Engineer: A tryptophan sits on one of the target's loops, near a patch of phenylalanines. The target is an ATP-binding cassette domain-containing protein from Pseudomonadota: MWLDLQVQRGLQGAGQDFVLDVSLQCTQRQVVLFGPSGAGKSLTLKAVAGLLRPGQGHVRLQGQTLFDAATGVDLPPQRRRLGYVFQDYALFPHLSVRQNVAFGLEKGWLNPRIGQRFDAVEQWLHAFRIDTVGDLLPSQVSGGQRQRTALARALVTQPQALLLDEPFSALDHDLRQHLRQELEAVLDGAGIPLLLISHDPNDIEIFGGQIACIENGRLTSPPGSRQRPTRQPRLLPSLVSSPTSPGLEGKSNYQSVGDSESPKPRYICPRAAQMGDDPGA

The starting minibinder is: GNEEELEATKKEYKAVSKELKKVFKQWFDVFVDLDIAKELPDADSPEMRKKKRAYRRELKKLDKELFKLEKRVNELWAILESFGVDDDFNKELN

Predicted complex (target, then binder):
């Protein structure tokens, strides 16, 4: 059991209350939380990540308490050692693709400098084939490239677990299948457990080692397919060889020299504002 | 002279970097609030659409401020590099 969560939280909409009341123990390496829109899937993920504070309960990751209302433990998100990918990716609109990925290595909110390079970042950019757009802003790249950027940012820290919020829903069919296979191989090679929220049965087929169903803020009885065979690891050599945690010697040969060869990622862009738009509104 | 310009530039860089961190955190908090609002059962009601639109307007405002502050940070950093300041200075701010 790598994740133990019991969370209760009331939330108010525009005239109706919603109650999240979830008790979930993740025992398989790959877990899919499945259910309809508005069931509480994303809210459950946010409670684990520390982006939504529960009113009661606890969250334990690999035996460590991340949240416990009774004892007052409430680790901030940056100390939970989780990779989190929003449905809308949450790329930082003022930072390049490379800077977004490198931000995962920073301990605080200080932005990576233009021209600063980290081996782990470059390895992830190459592995996800976004190295050629590394100096572009998120508004200047495709949806698939934005998704790969968000995945790379989450993975560059070598997280204890990965939390994905419908990561394939905005992509066409061919790209979805390619990225599912790519992600599955990376996670098997790194041994990183996954909690994936989805309403797509194809995600269950690939990632559904354990399936949890949710409706109206509560888990429901699954149809009886609670366990999937674990896939054999398939390693990408560059991804296995050395992504390193924040605070290591990644700064040793990198310099912020103002090198003009690095494209300036900045422009006044209506597309950065459009990234804040709700595509489902 | 140059020593006075360097110290004035360091002072402004620290101040702008602190403001950038603050605005960046605000941007992220509003982004999360919008993302939560999209997941509520009444997300499509007229009242919730109005609330989501208000969050989007706030994000657009914060986007403009983020680009402005990042531009200034990059300008100041280029000056600091010209005086020989290295990345250890940035680590002190974190």
């Amino acid at each position: 059991m790598w994740l133990d969560l019991q969370v209760q939280r009331g939330l108010q909409g525009a005239g109706q209350d919603f109650v999240l009341d979830v008790s979930l123990q993740c025992t398989q390496r790959q877990v899919v939380l499945f259910g309809p829109s508005g069931a509480g899937k994303s809210l459950t993920l946010k409670a684990v990540a520390g982006l939504l504070r529960p009113g009661q309960g606890h969250v334990r990751l690999q035996g460590q308490t991340l949240f416990d209302a009774a004892t007052g433990v409430d680790l901030p998100p940056q100390r939970r050692r989780l990779g989190y990918v929003f449905q809308d990716y949450a790329l930082f609109p003022h930072l390049s693709v490379r800077q977004n990925v490198a931000f995962g290595l920073e301990k605080g909110w200080l932005n990576p400098r233009i021209g600063q390079r980290f081996d782990a970042v470059e390895q992830w950019l190459h592995a996800f084939r976004i190295d050629t757009v590394g100096d572009l802003l998120p508004s200047q790249v495709s949806g698939g490239q934005r998704q790969r950027t968000a995945l790379a940012r989450a993975l560059v820290t070598q997280p204890q677990a990965l939390l994905l919020d419908e990561p394939f829903s905005a992509l066409d069919h061919d790209l979805r299948q390619h990225l599912r296979q790519e992600l599955e191989a990376v996670l098997d090679g790194a041994g990183i457990p996954l909690l994936l929220i989805s309403h797509d049965p194809n995600d269950i087929e690939i990632f559904g080692g354990q399936i949890a169903c949710i409706e109206n803020g509560r888990l429901t009885s699954p149809p009886g397919s609670r366990q999937r065979p674990t896939r054999q690891p398939r390693l990408l050599p560059s991804l296995v060889s050395s992504p390193t945690s924040p605070g290591l010697e990644g700064k040793s040969n990198y310099q912020s020299v103002g090198d003009s060869e690095s494209p300036k990622p900045r422009y006044i862009c209506p597309r950065a504002a459009q990234m804040g738009d709700d595509p489902g509104a | 002279g140059n020593e006075e310009e360097l110290e004035a530039t360091k002072k402004e860089y620290k101040a702008v970097s602190k403001e950038l961190k603050k605005v960046f955190k605000q941007w992220f908090d509003v982004f999360v609030d919008l993302d939560i609002a999209k997941e509520l059962p009444d997300a499509d009601s007229p009242e919730m659409r109005k609330k989501k639109r208000a969050y989007r307007r706030e994000l657009k405002k914060l986007d403009k401020e983020l680009f402005k502050l990042e531009k200034r940070v990059n300008e100041l950093w280029a000056i600091l590099e010209s005086f020989g300041v290295d990345d250890d200075f940035n680590k002190e701010l974190n």

How do they meet?

Analyst: All structures and outcomes here are computed, so they are plausible but experimentally untested. The binder's first helix lies against that tryptophan, Trp109, and runs past the target's Phe92 and Phe86 to Lys46. The second helix covers target Pro93 and His94, and the third reaches target Leu110 and Arg113.

Engineer: What do Phe31→Tyr and Glu39→Pro do in the binder's first helix?

Analyst: The mutant comes out far behind in the prediction. Tyr31 stays against target Phe86 and Ala90 and adds a hydrogen bond to Asp88, but the binder shifts, losing other contacts along the helix. Proline lacks a backbone NH and may distort the helix end.

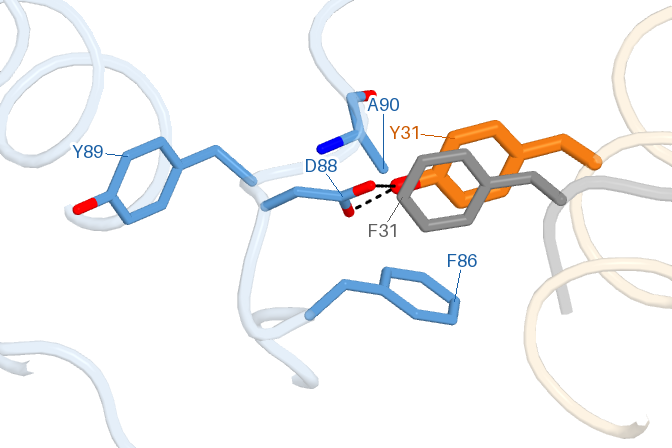
Phe31→Tyr near target Phe86, Asp88 and Ala90, with the old side chain gray, the new one orange and target residues blue. Dashes in these pictures mark polar contacts in a single prediction; only those that persist from model to model count as bonds in the text.

Engineer: And Asp63→Glu in the second helix, with Asn90→Tyr in the third?

Analyst: The modelled interface improves, and this becomes the parent sequence. The longer Glu63 rests against target Pro93, which aspartate only grazes. Asn90 lies against target Leu110 and Arg113; tyrosine keeps Arg113 and hydrogen-bonds to Glu106 and the Asn111 backbone. Extra reach may help at both positions.

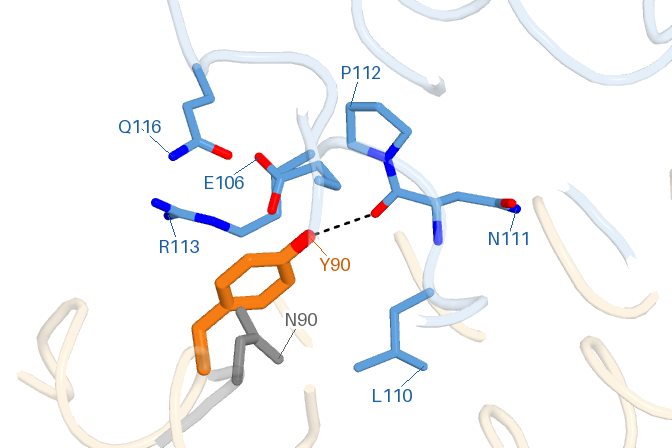
Asn90→Tyr among target Glu106, Leu110, Asn111 and Arg113.

Engineer: What about Glu39→Lys, with Asp42→Glu in the following loop?

Analyst: Predicted affinity is about the same, so the parent sequence stays. Lys39 gains a salt bridge to target Asp165 and a hydrogen bond to Gln87, but approaches the positive Lys46. Glu42 loses aspartate's hydrogen bond to the target's Ala14 backbone. Gains and losses may cancel.

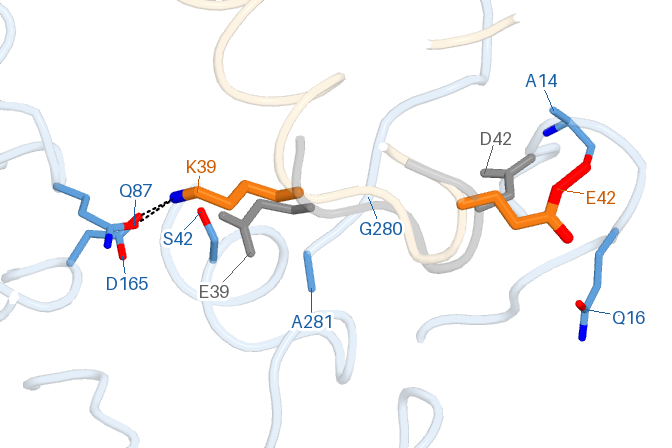
Glu39→Lys and Asp42→Glu near target Ala14, Ser42, Gln87 and Asp165.

Engineer: Suppose we take Glu39→Trp, Glu63→Phe and Tyr90→Ile.

Analyst: That mutant is predicted to bind much more weakly. Trp39 trades target Leu43 for Gln87, Phe63 adds target His94, and the binder moves. Ile90 cannot make tyrosine's side-chain hydrogen bonds and only brushes target Arg113, which plausibly contributes.

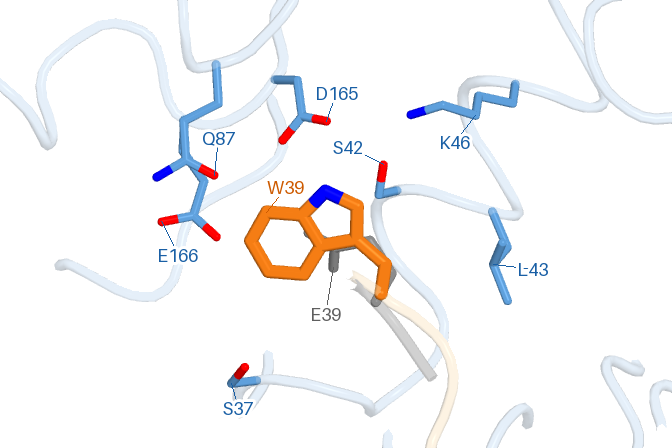
Glu39→Trp beside target Ser42, Leu43 and Gln87.

Engineer: How about Leu20→Tyr in the first helix and Asn94→Tyr at the binder's tail?

Analyst: The prediction is essentially level, and neither is kept. Tyr20 hydrogen-bonds to target His94 and Asn111, which leucine scarcely reaches. Tyr94 lies against target Lys107 and Leu110 but gives up a hydrogen bond to Glu106. Added contacts need not mean a net gain.

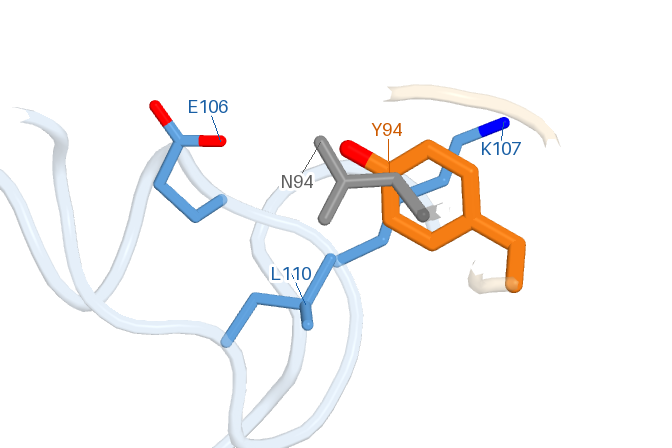
Asn94→Tyr near target Glu106, Lys107 and Leu110.

Engineer: What happens with Val32→Trp and Lys38→Arg in the first helix?

Analyst: The modelled interface deteriorates. Arg38 preserves the salt bridge to target Asp88, but Trp32 leaves target Phe86 for Lys46 and Leu51. The binder shifts, and its Phe28 also loses Phe86, suggesting tryptophan is too bulky here.

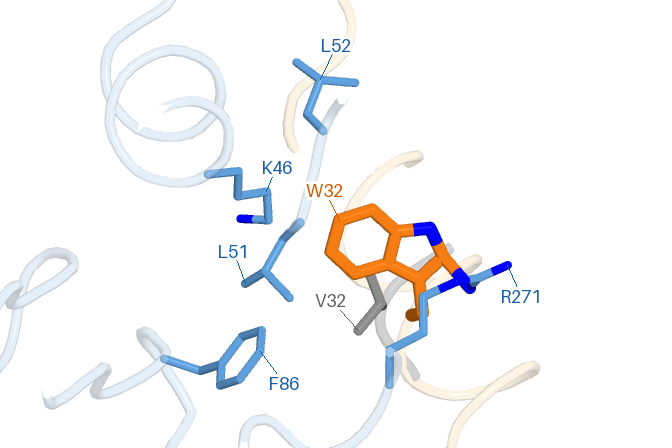
Val32→Trp among target Lys46, Leu51 and Phe86.

Engineer: And Asp35→Pro, Glu39→Lys and Glu63→Tyr?

Analyst: Predicted affinity is far lower. The binder docks differently, with Tyr63 moving from target Pro93 to Phe86 and Lys39 just grazing target Gln78. Position 35 loses its salt bridge to target Lys46. Since Lys39 is tolerated in an earlier mutant, a proline within the first helix is a likelier culprit.

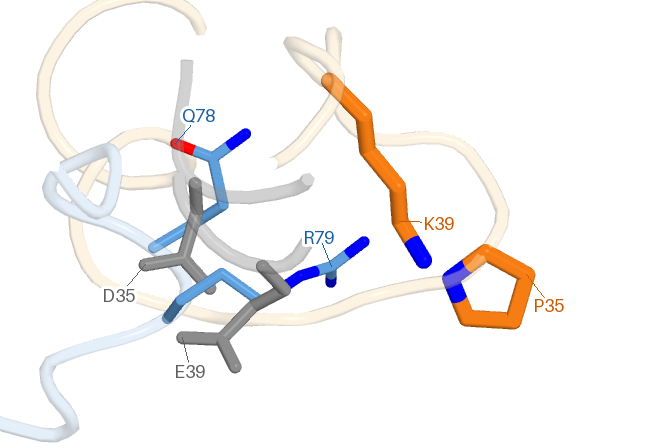
Glu39→Lys and Asp35→Pro, with target Gln78 and Arg79 drawn and the old binder overlaid on the new pose.

Engineer: What of Glu63→Asn and Leu66→Tyr in the second helix?

Analyst: They are expected to hurt badly. Asn63 lets go of target Pro93, and Tyr66 loses leucine's contact with target His94. As the binder shifts, its Phe24 leaves target Phe92, His94 and Phe103. The larger ring at 66 may not fit this patch.

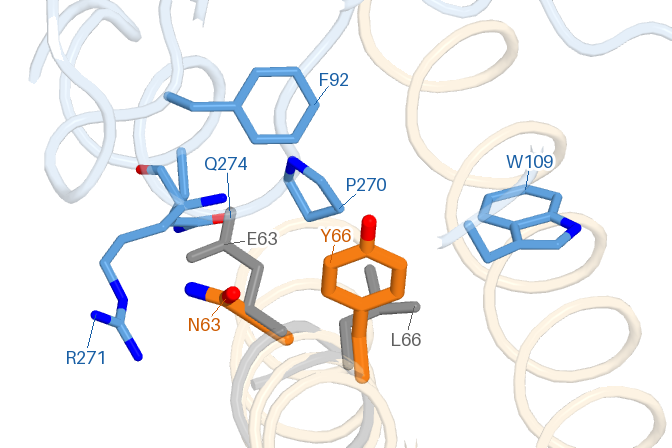
Leu66→Tyr and Glu63→Asn, with target Phe92 and Trp109 drawn and the old binder overlaid on the new pose.

Engineer: Consider Asp29→Met, Asp35→Met and, in the second helix, Phe67→Asn.

Analyst: The modelled interface deteriorates sharply. Position 29 has no lasting target contact either way. Neutral Met35 cannot form the salt bridge to target Lys46, and binder Lys38 loses its own to Asp88. Small, polar Asn67 gives up most of phenylalanine's packing against target Pro93, His94 and Leu137.

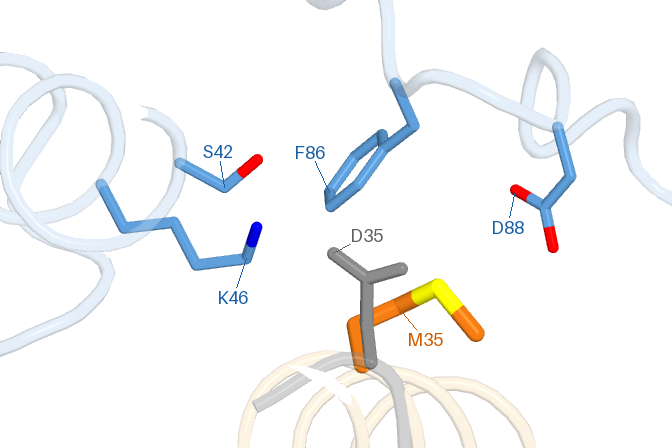
Asp35→Met near target Lys46, Phe86 and Asp88.

Engineer: How do Lys21→Arg, Phe67→Asp and Tyr90→Asn fare?

Analyst: They come out far behind in the prediction. In the first helix, Arg21 keeps target Trp109 and adds Leu110. However, Asp67 loses all steady target contact, and Asn90 loses tyrosine's hydrogen bonds. A charge probably suits the largely nonpolar surface opposite position 67 poorly.

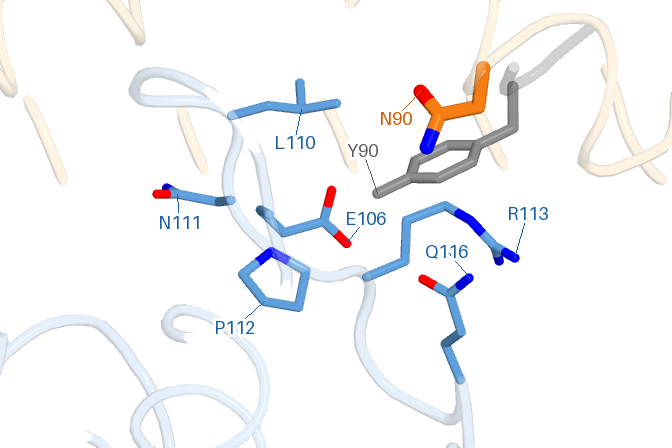
Tyr90→Asn near target Glu106, Leu110, Asn111 and Arg113.

Engineer: And Phe24→Thr and Asp29→Glu in the first helix, with Glu70→Gln in the second?

Analyst: This mutant is predicted to bind more tightly and becomes the parent sequence. Thr24 gives up target His94 and Leu95, keeps Phe92 and Phe103, and adds Trp109 and a hydrogen bond to Asn111. Gln70 stays against target His94 without glutamate's hydrogen bonds to Gln99 and Asn111, while Glu29 makes no steady contact. Binder residues 20, 21 and 25 gain contacts with the Trp109 loop, though Tyr90 loses target Glu106. A smaller residue at 24 may let that loop nestle closer, but its effect is not isolated.

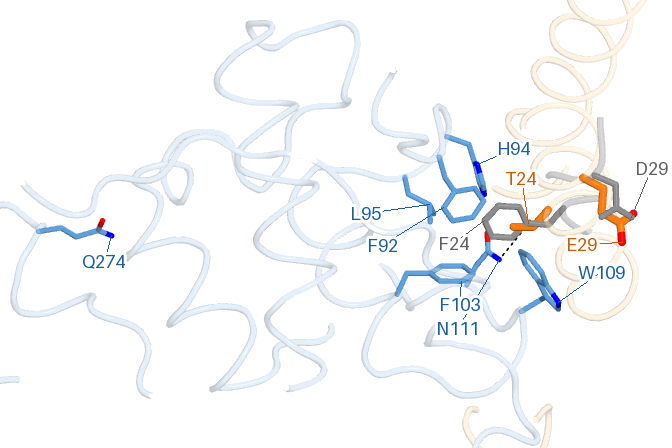
Phe24→Thr and Asp29→Glu, with target Phe92, Phe103, Trp109 and Asn111 drawn.

Engineer: What about Val32→Ala, with Gln70→Trp and Asn74→Arg in the second helix?

Analyst: Predicted affinity hardly changes, and the parent sequence stands. Ala32 still meets target Phe86. Trp70 spreads from target His94 to Leu95, Gln99, Asn111 and Ile114, and Arg74 makes firmer contact with Ile114. Binder Thr24 loses Trp109, but the contacts do not clearly explain the lack of gain.

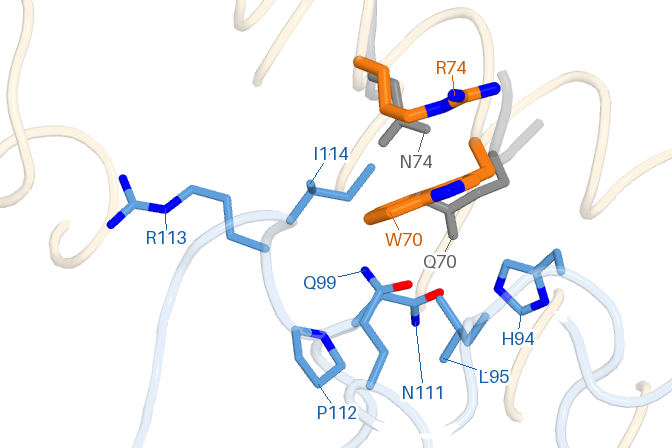
Gln70→Trp and Asn74→Arg near target His94, Gln99, Asn111 and Ile114.

Engineer: What follows from Thr24→Phe, Phe67→Leu and Tyr90→Asn?

Analyst: The mutant is predicted to bind more weakly. Phe24 regains target His94 but loses Trp109 and the Asn111 hydrogen bond. Leu67 retains only target His94, Asn90 loses tyrosine's hydrogen bonds to the target backbone, and the binder shifts. Any of these could contribute.

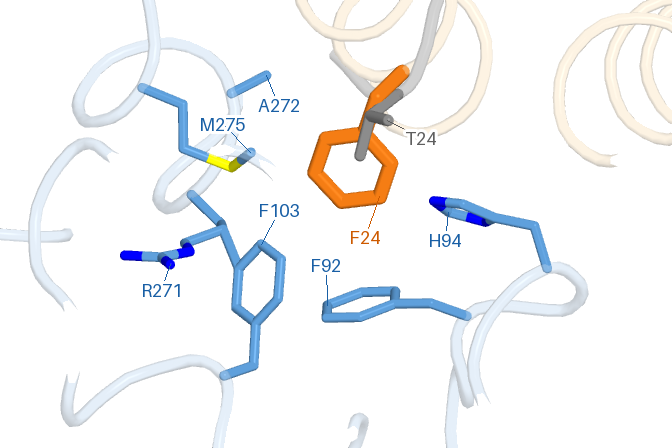
Thr24→Phe near target Phe92, His94 and Phe103, with the old binder overlaid on the new pose.

Engineer: And Lys25→Tyr with Asp35→Glu, both in the first helix?

Analyst: These are expected to hurt. Tyr25 loses lysine's contact with target Trp109, and binder Thr24 and Phe28 lose that ring too. Glu35 drops the salt bridge to target Lys46 yet stays near the negative Asp88, so length seems to matter as well as charge.

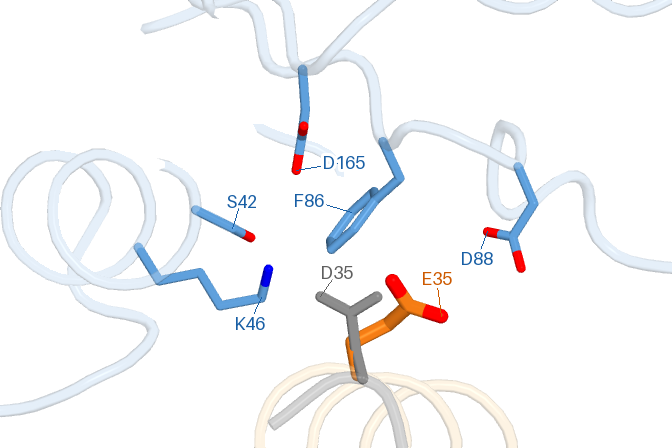
Asp35→Glu near target Lys46, Asp88 and Asp165.

Engineer: Which design is best overall?

Analyst: The one carrying Phe24→Thr, Asp29→Glu, Asp63→Glu, Glu70→Gln and Asn90→Tyr. It comes out far ahead of the start, with a confidently modelled interface: GNEEELEATKKEYKAVSKELKKVTKQWFEVFVDLDIAKELPDADSPEMRKKKRAYRRELKKLEKELFKLQKRVNELWAILESFGVDDDFYKELN

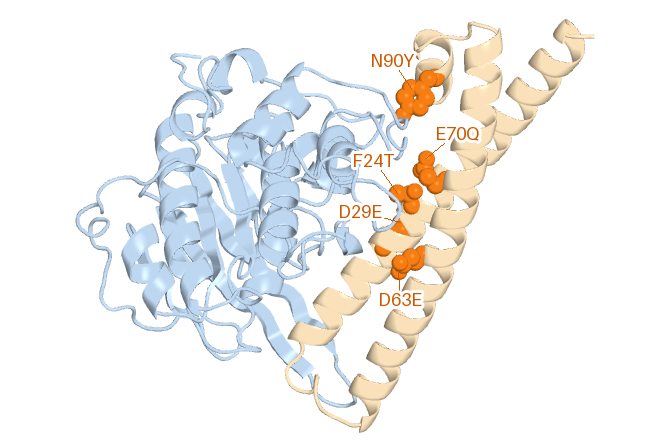
The final complex, with the target pale blue, the binder pale orange and side chains that differ from the start as orange spheres.

Engineer: So what does this target want from a binder?

Analyst: The predictions favor a nonpolar center, with binder Trp27, Phe28 and Phe31 covering target Phe86, Ala90 and Phe92, and Glu63, Leu66 and Phe67 against target Pro93 and His94. Around target Trp109, they favor long lysines at 21 and 25 and a small, hydrogen-bonding threonine at 24. At the edges, they favor binder Asp35 and Lys38 paired with target Lys46 and Asp88, and Tyr90 reaching the target backbone near Arg113.

Because mutations always come in groups, single-position lessons are inferences. Still, the predictions weigh against proline in the first helix, bulky rings at 32 or 66, smaller or polar replacements for Phe67, and giving up Asp35 or Tyr90.